# Design review of a nanobody against a Daphnia RGS domain-containing protein

The target was an RGS domain-containing protein from Daphnia, possibly a single domain of it.

Target sequence: MRILNIKSGFLRRRISESPLSTRPQPEEAQKWAESFAVLMASKYGSSLYRAFLLREFSNENLEFWLAVEEYKNSKPQKMAAKAQQIYNDFVAVQASKEVNLDSETRLITLTNVQSNNPDQHVFDRAQRRIQHMMERDSYLRFLQSELFLELVRNERCSASTS

Starting nanobody, numbered sequentially along the chain: QVQLVESGGALVQPGGSLRLSCAASGFILRTYKTRWYRQAPGKEREWVAGIRPSNGETKYEDSVKGRFTISRDDARNTVYLQMNSLKPEDTAVYYCAKDGRPSSEPVATYWGQGTQVTVSS

The two are predicted to dock like this:
């Protein structure tokens, strides 16, 4: 909708020129506080949470979580290669986007990735642990952030809100 | 037991410099992503800088780029924040933080108690 209040000029231009997601009503945004799953089911909500995590230099947890969701929907013949890539990028010790996993979970995940026929469950334990970590920390902080509260209050913030 | 102890906060004049330290005990600092945050009175806590464990990559909030430098001394298990060209807007309590531990139960970000930086004439 063109009659949006002024926010960051960058974000406003992208919304009007490039359809990404429709800005949610306050009632829809309020439901994101019910659970992490409800937040992730919203395209707008998950994108906003990703932006929040980028500002905190902590986006690898969500990137891993989303990569696993995409992996679960992959064709079986592509799963082995995708599993190896996700492992190398996120799970291996000293990976460039290493997520914080205990040694047992890391070992189970490696074993699953190296199996002859990796299935959609390769990362289930790791994904559950990373989701739980976010739910008890960054997700709660997001719900207290101005990025989220502006939507719930239906505020028309200036670009300088921080 | 995990501990993060910040130190080095002081009163300085605009344009001055300070070096903050965050001494870690109970874990090996370089194996975790470590970040500096700050909180001015009446404001939400905001991220300032971070250093990754894997490749030592550093990243900065835009308002401090070019003025602040995060670094790590693995032998002393300490992370530093060198702050140059300080401005009144940098006045805040500064916190060192690390991600939750890799354990069977996820844990929240660990915080130190903070160190006060005041920039005023």
């Amino acid at each position: 909708m063109r009659i949006l209040n002024i926010k960051s000029g960058f974000l406003r231009r992208r919304i009007s020129e490039s359809p990404l997601s429709t800005r949610p009503q306050p009632e829809e945004a309020q439901k994101w506080a019910e659970s992490f799953a409800v937040l992730m089911a919203s395209k707008y909500g998950s994108s906003l949470y990703r932006a929040f995590l980028l500002r905190e230099f902590s986006n690898e947890n969500l990137e891993f979580w989303l990569a696993v969701e995409e992996y679960k929907n992959s064709k079986p013949q592509k799963m082995a290669a995708k599993a190896q890539q996700i492992y190398n990028d996120f799970v291996a010790v000293q990976a460039s986007k290493e997520v914080n996993l205990d040694s047992e979970t890391r070992l189970i995940t490696l074993t699953n990735v190296q199996s002859n026929n990796p299935d959609q469950h390769v990362f289930d334990r790791a994904q559950r642990r990373i989701q739980h970590m976010m739910e008890r920390d960054s997700y709660l902080r997001f719900l207290q952030s101005e990025l989220f509260l502006e939507l719930v209050r239906n505020e028309r913030c200036s670009a300088s809100t921080s | 037991q995990v501990q993060l102890v910040e130190s080095g906060g002081a009163l300085v004049q605009p344009g001055g410099s300070l070096r903050l330290s965050c001494a870690a005990s109970g874990f090996i600092l370089r194996t975790y992503k470590t970040r500096w945050y700050r909180q001015a009175p009446g404001k939400e806590r905001e991220w300032v800088a971070g250093i990754r464990p894997s490749n030592g990559e550093t990243k900065y909030e835009d308002s401090v780029k070019g003025r602040f430098t995060i670094s790590r001394d693995d032998a002393r298990n300490t992370v530093y924040l060198q702050m140059n060209s300080l401005k009144p807007e940098d006045t805040a309590v500064y916190y060192c933080a690390k991600d939750g531990r890799p354990s069977s139960e996820p844990v929240a970000t660990y915080w130190g108690q903070g160190t006060q930086v005041t920039v005023s004439s």

All structures and binding outcomes here came from computation, and none was measured.

## L29Y

L29Y, in CDR1, scored far above the starting design and became the current lead. Neither leucine nor tyrosine held a steady target contact, so the benefit was probably indirect. The binder shifted, bringing its Y32 against target E98 and V99, while its P102 left target N100 and its T109 lost a hydrogen bond to target D137.

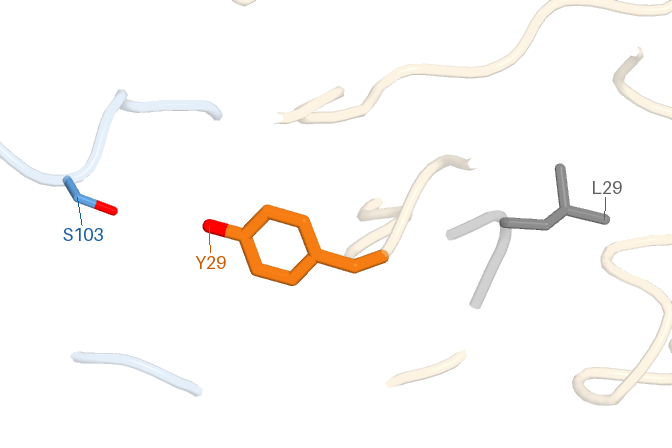
L29Y near target S103, with the old binder laid onto the new pose, the old side chain in gray, the new in orange and the target in blue. In every panel, a dashed line is a polar contact in that particular model; a bond that most other predictions lack is treated as absent in the text.

## R52Y

The CDR2 change R52Y was expected to reduce affinity sharply. Arginine had rested against target F57 and formed a salt bridge with target E60. Tyrosine preserved only the F57 contact, suggesting that an aromatic ring could not make up for the lost charge pair.

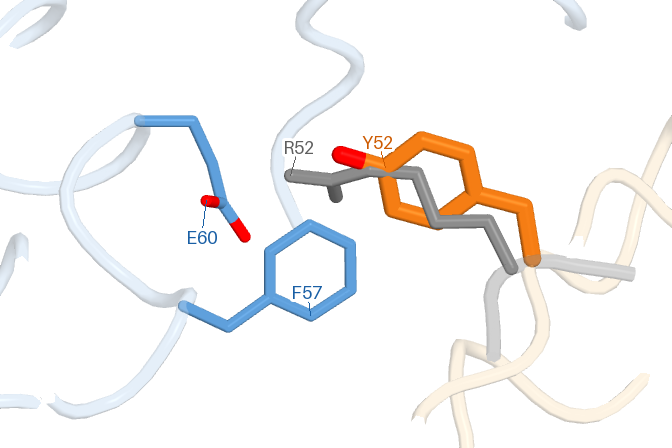
R52Y with target F57 and E60.

## Y32Q

In CDR1, Y32Q underperformed the current lead in silico. Tyrosine had lain along target E98, V99 and N100, hydrogen bonding to target R106 and the L101 backbone. Glutamine reached only N100, through packing and a hydrogen bond, which may have been too little return for confining a flexible polar side chain.

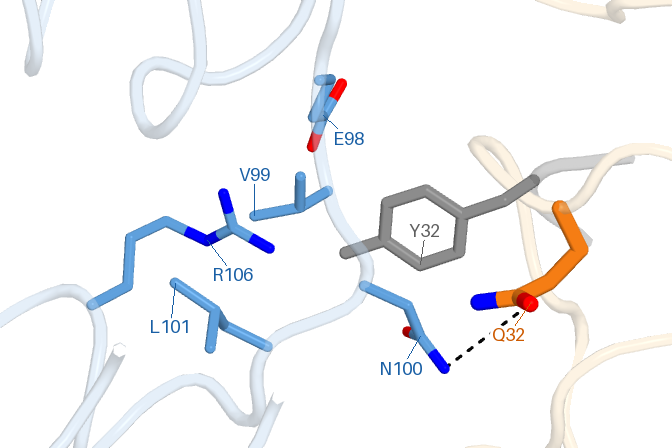
Y32Q with target E98, V99, N100, L101 and R106.

## R35Y

R35Y, also in CDR1, was predicted to be very harmful. Arginine had made a salt bridge with target E56 and a hydrogen bond to target S58, whereas tyrosine only grazed that stretch, and the binder moved. Those polar bonds apparently outweighed any repulsion between the arginine and nearby target R141.

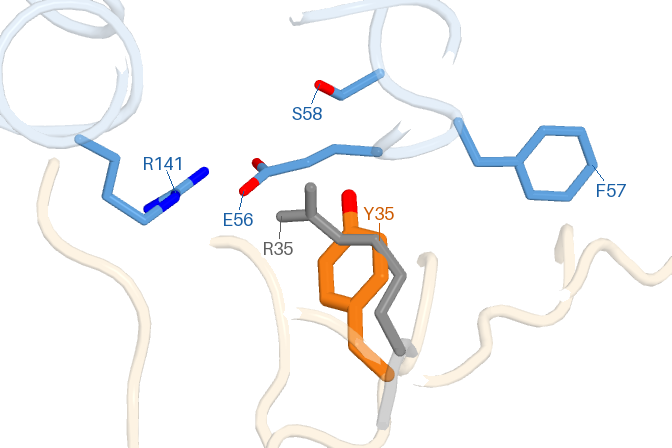
R35Y with target E56, F57, S58 and R141.

## G50A

Adding a methyl group in CDR2 with G50A gave a variant that scored far below the current lead. Alanine pressed against target F57, which glycine had hardly reached, but hydrogen bonds from binder R35 to target S58 and from binder R101 to the target L101 backbone disappeared. Glycine probably left room that F57 needed for the surrounding interface to settle.

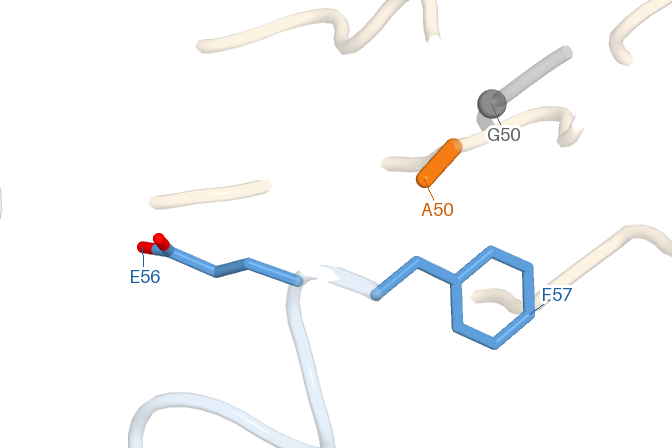
G50A with target E56 and F57.

## S54D

A large loss of affinity was predicted for S54D in CDR2. Serine had brushed target Q94, while aspartate found no steady partner. The binder repositioned, its Y29 taking up Q94 and its R35 losing the bond to target S58. An added negative charge may have been unwelcome near a target loop that carried E98, although no direct repulsion appeared.

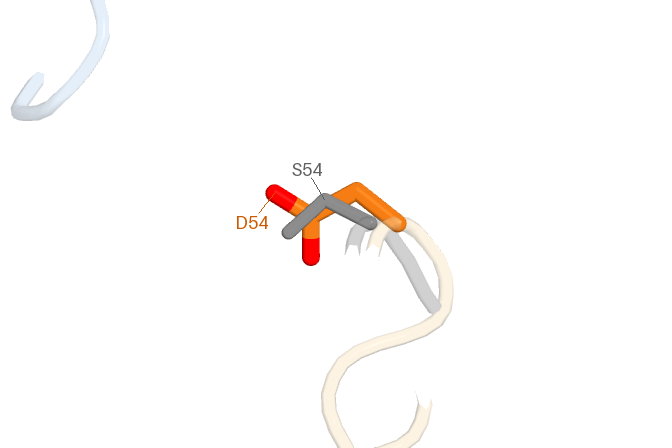
S54D with the old binder laid onto the new pose and no target residue close enough to draw.

## Y32G

Y32G outperformed the current lead in silico and was carried forward with L29Y. Glycine gave up the tyrosine's contacts with the target, but binder D99 gained packing against target M133, and binder W111 against target D137. Binder R30 and R101 also no longer sat near the like charge of target R106. These adjustments, which glutamine had not produced, may explain why removing the side chain helped when Y32Q had not.

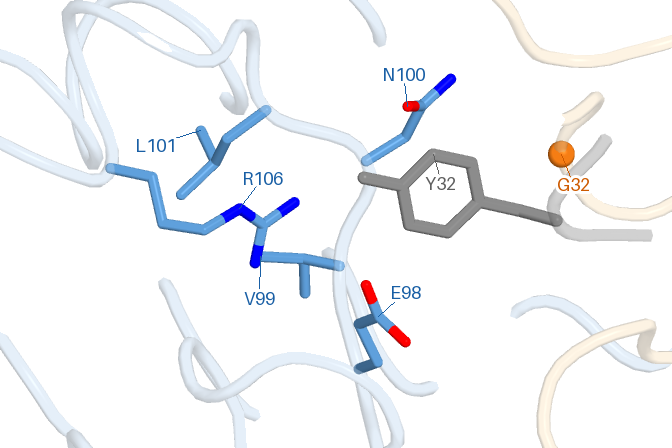
Y32G with target E98, V99, N100, L101 and R106.

## D99Q and V107L

Together, the CDR3 changes D99Q and V107L were predicted to be strongly harmful. Glutamine removed a negative charge near target E60 but made only glancing contacts, loosening the packing on target M133. Valine had nestled against target N100, L101, D102 and M133, while leucine merely skimmed target R136. Binder W111 also lost its hydrogen bond to target D137. Poorer CDR3 packing was a likely cause, though neither change could be blamed alone.

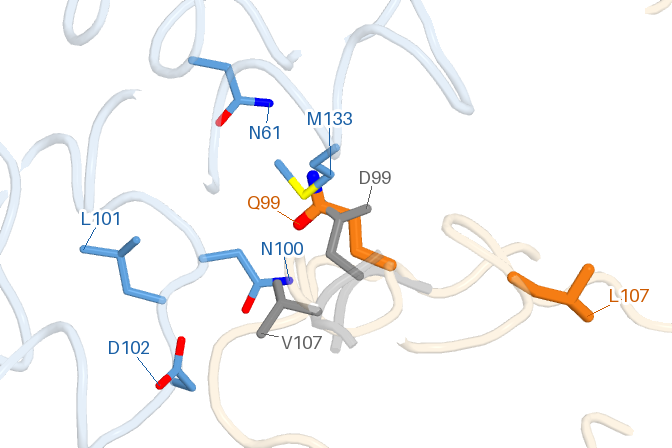
D99Q and V107L with target N61, N100, L101, D102 and M133.

## G32I and E57I

Pairing G32I in CDR1 with E57I in CDR2 was expected to enhance affinity, and this variant became the current lead. Binder I32 restored packing on target E98 and N100 without the tyrosine's reach to target R106. Binder I57 lay against target F57 as glutamate had, but offered the ring a nonpolar partner and removed an acid facing a largely acidic site. Binder K33 also gained a hydrogen bond to target S58. Either change, or both, could have supplied the benefit.

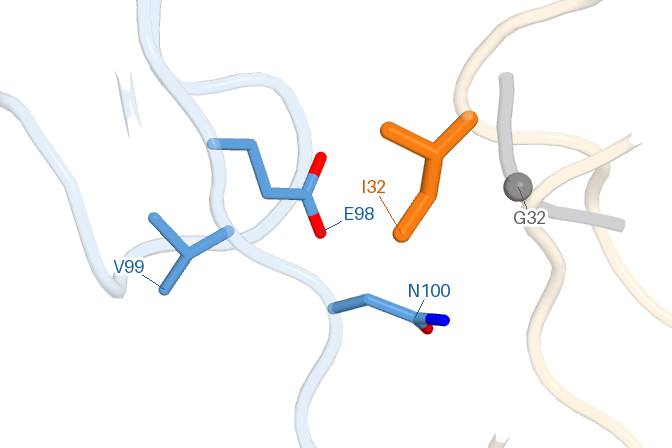
G32I with target E98, V99 and N100.

## I57L

I57L scored about level with the current lead and was not adopted. Both isomers packed against target F57, suggesting that this CDR2 position was tolerant of where a hydrophobic side chain branched.

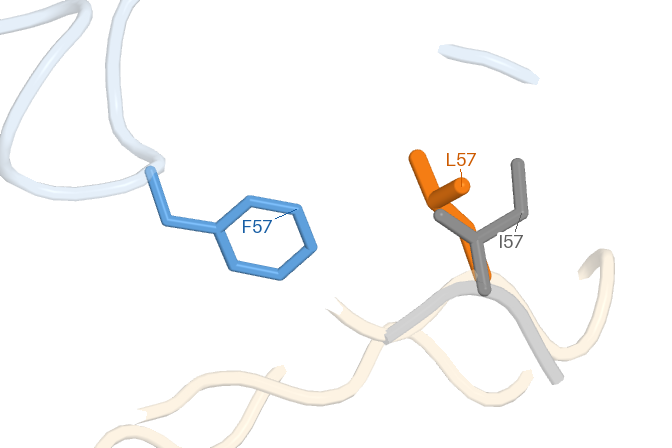
I57L with target F57.

## V107F

The CDR3 variant V107F scored below the current lead. Phenylalanine kept contact with target N100 but traded target L101 and D102 for R129 and M133, and the backbone of binder A108 lost its hydrogen bond to N100. The compact valine seemed to fit this target loop better, consistent with the earlier variant containing leucine.

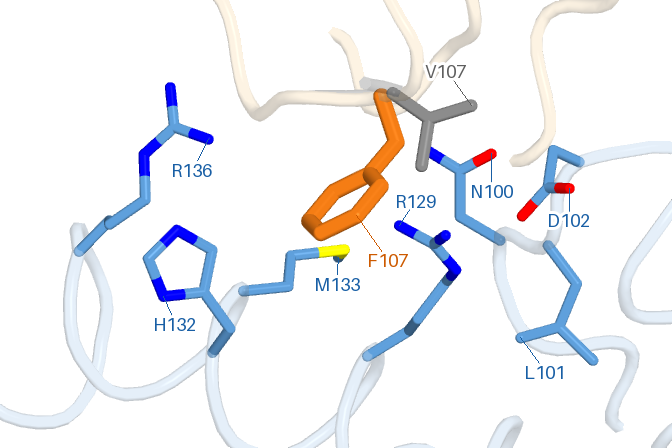
V107F with target N100, L101, D102, R129, H132, M133 and R136.

## E105D and A108K

Combining E105D and A108K in CDR3 was expected to reduce affinity greatly. Neither acid at binder position 105 engaged the target steadily. With lysine at 108, the backbone hydrogen bond to target N100 gave way to a faint contact. Further off, target E56 lost its salt bridge with binder R35 and its hydrogen bond with binder Y37. The contacts pointed toward the longer, charged residue at 108, but the changes were not tested separately.

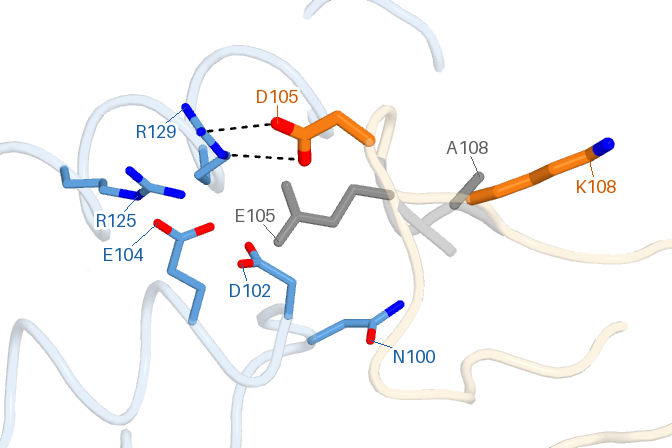
E105D and A108K with target N100, D102, E104, R125 and R129.

## K59R

In CDR2, K59R was predicted to be harmless but no improvement, so lysine stayed. Arginine maintained the packing against target F57 while dropping the hydrogen bond to the target L54 backbone. That bond therefore appeared dispensable, at least when a long, basic side chain remained.

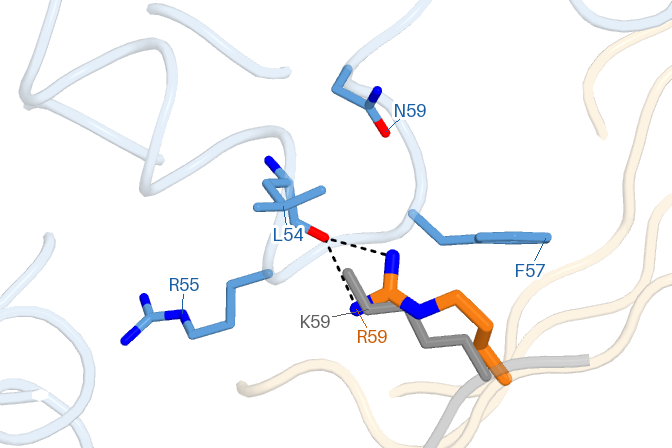
K59R with target L54, R55, F57 and N59.

## D99Y

D99Y in CDR3 underperformed by a wide margin in silico. Locally, tyrosine removed the like charge beside target E60, hydrogen bonded to target N61 and packed against target N100 and M133. However, binder K33 and R35 both lost their bonds to target S58, and R35 came away from target F57. The larger residue may have made its contacts at the expense of more valuable ones in CDR1.

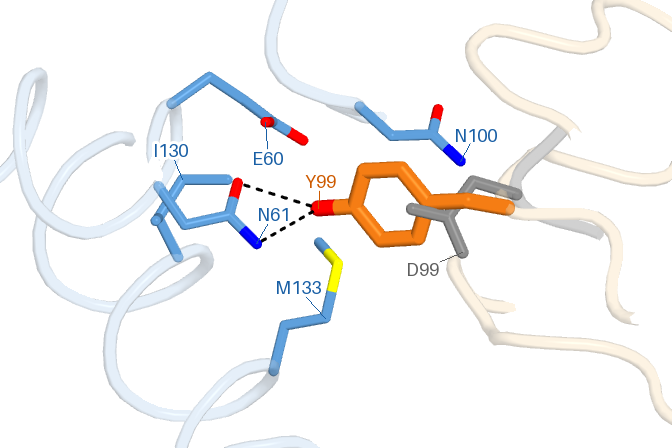
D99Y with target E60, N61, N100, I130 and M133.

## K59V

With K59V, the design scored far below the current lead. Valine still touched target F57 but made no bond to the target L54 backbone. Arginine had lost that bond without penalty, so the likelier cause lay elsewhere: binder K33 and R35 let go of target S58, and R35 lost its salt bridge with target E56. Length, positive charge or both at position 59 seemed to support that network.

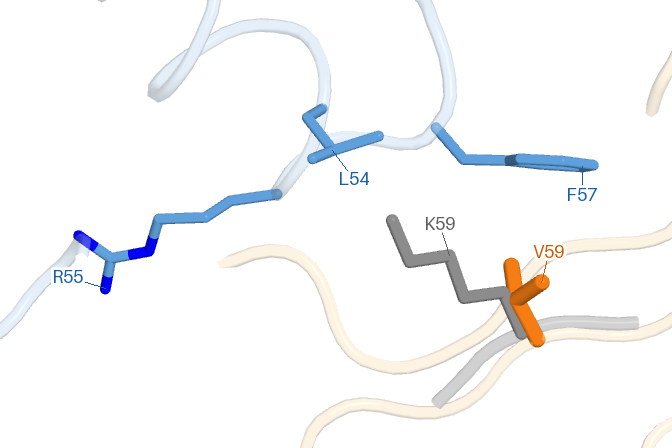
K59V with target L54, R55 and F57.

## T109Y

The CDR3 change T109Y was predicted to be highly harmful. Tyrosine packed against target D137, which threonine had scarcely touched, but the binder shifted. Its K33 and R35 lost their hydrogen bonds to target S58, and the R35 salt bridge with target E56 broke. The bulky ring may have levered the binder away from those partners.

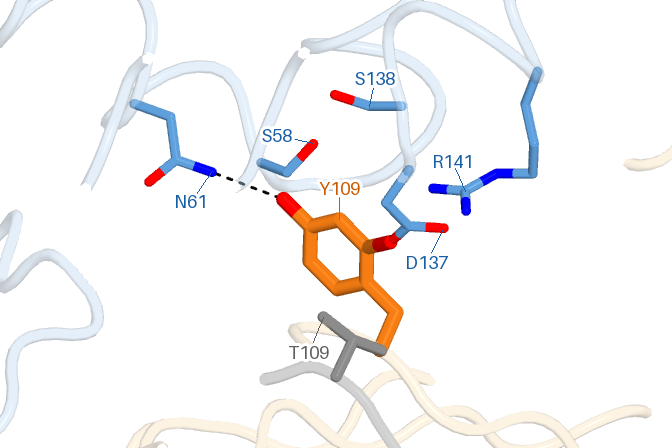
T109Y with target S58, N61, D137, S138 and R141.

## The resulting design and what the target favored

The best design came from the G32I and E57I variant and differed from the start by L29Y, Y32I and E57I. It scored far above the starting nanobody, and its interface was predicted with confidence.

Final sequence: QVQLVESGGALVQPGGSLRLSCAASGFIYRTIKTRWYRQAPGKEREWVAGIRPSNGITKYEDSVKGRFTISRDDARNTVYLQMNSLKPEDTAVYYCAKDGRPSSEPVATYWGQGTQVTVSS

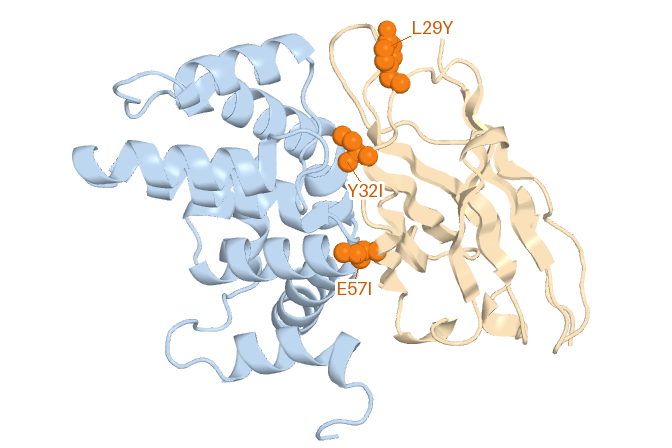
The final complex, with the target in pale blue, the binder in pale orange and side chains that differ from the start as orange spheres.

The predictions favored basic binder residues facing the target stretch from E56 to E60. Binder K33 and R52 paired with target E60, binder R35 and Y37 held target E56, and K33 and R35 both bonded to target S58. Target F57 sat among binder R35, W47, R52, I57 and K59. Around that ring, the preferred binder residues were glycine at 50, isoleucine or leucine at 57, and lysine or arginine at 59.

Along the target loop from Q94 to D102, the predictions favored modest side chains: binder S54, I32, V107 and A108, with binder R30 adding a salt bridge to target E98. The support for I32 and A108 came only from paired changes. Binder W111 engaged target D137 and R141, and tyrosine at binder position 29 appeared to help through the overall pose.

The predictions disfavored tyrosine in place of binder R35 or R52, glutamine at 32, aspartate at 54, valine at 59, and added bulk at 50, 99, 107 or 109. New local contacts did not compensate when the bonds to target E56 or S58 were lost.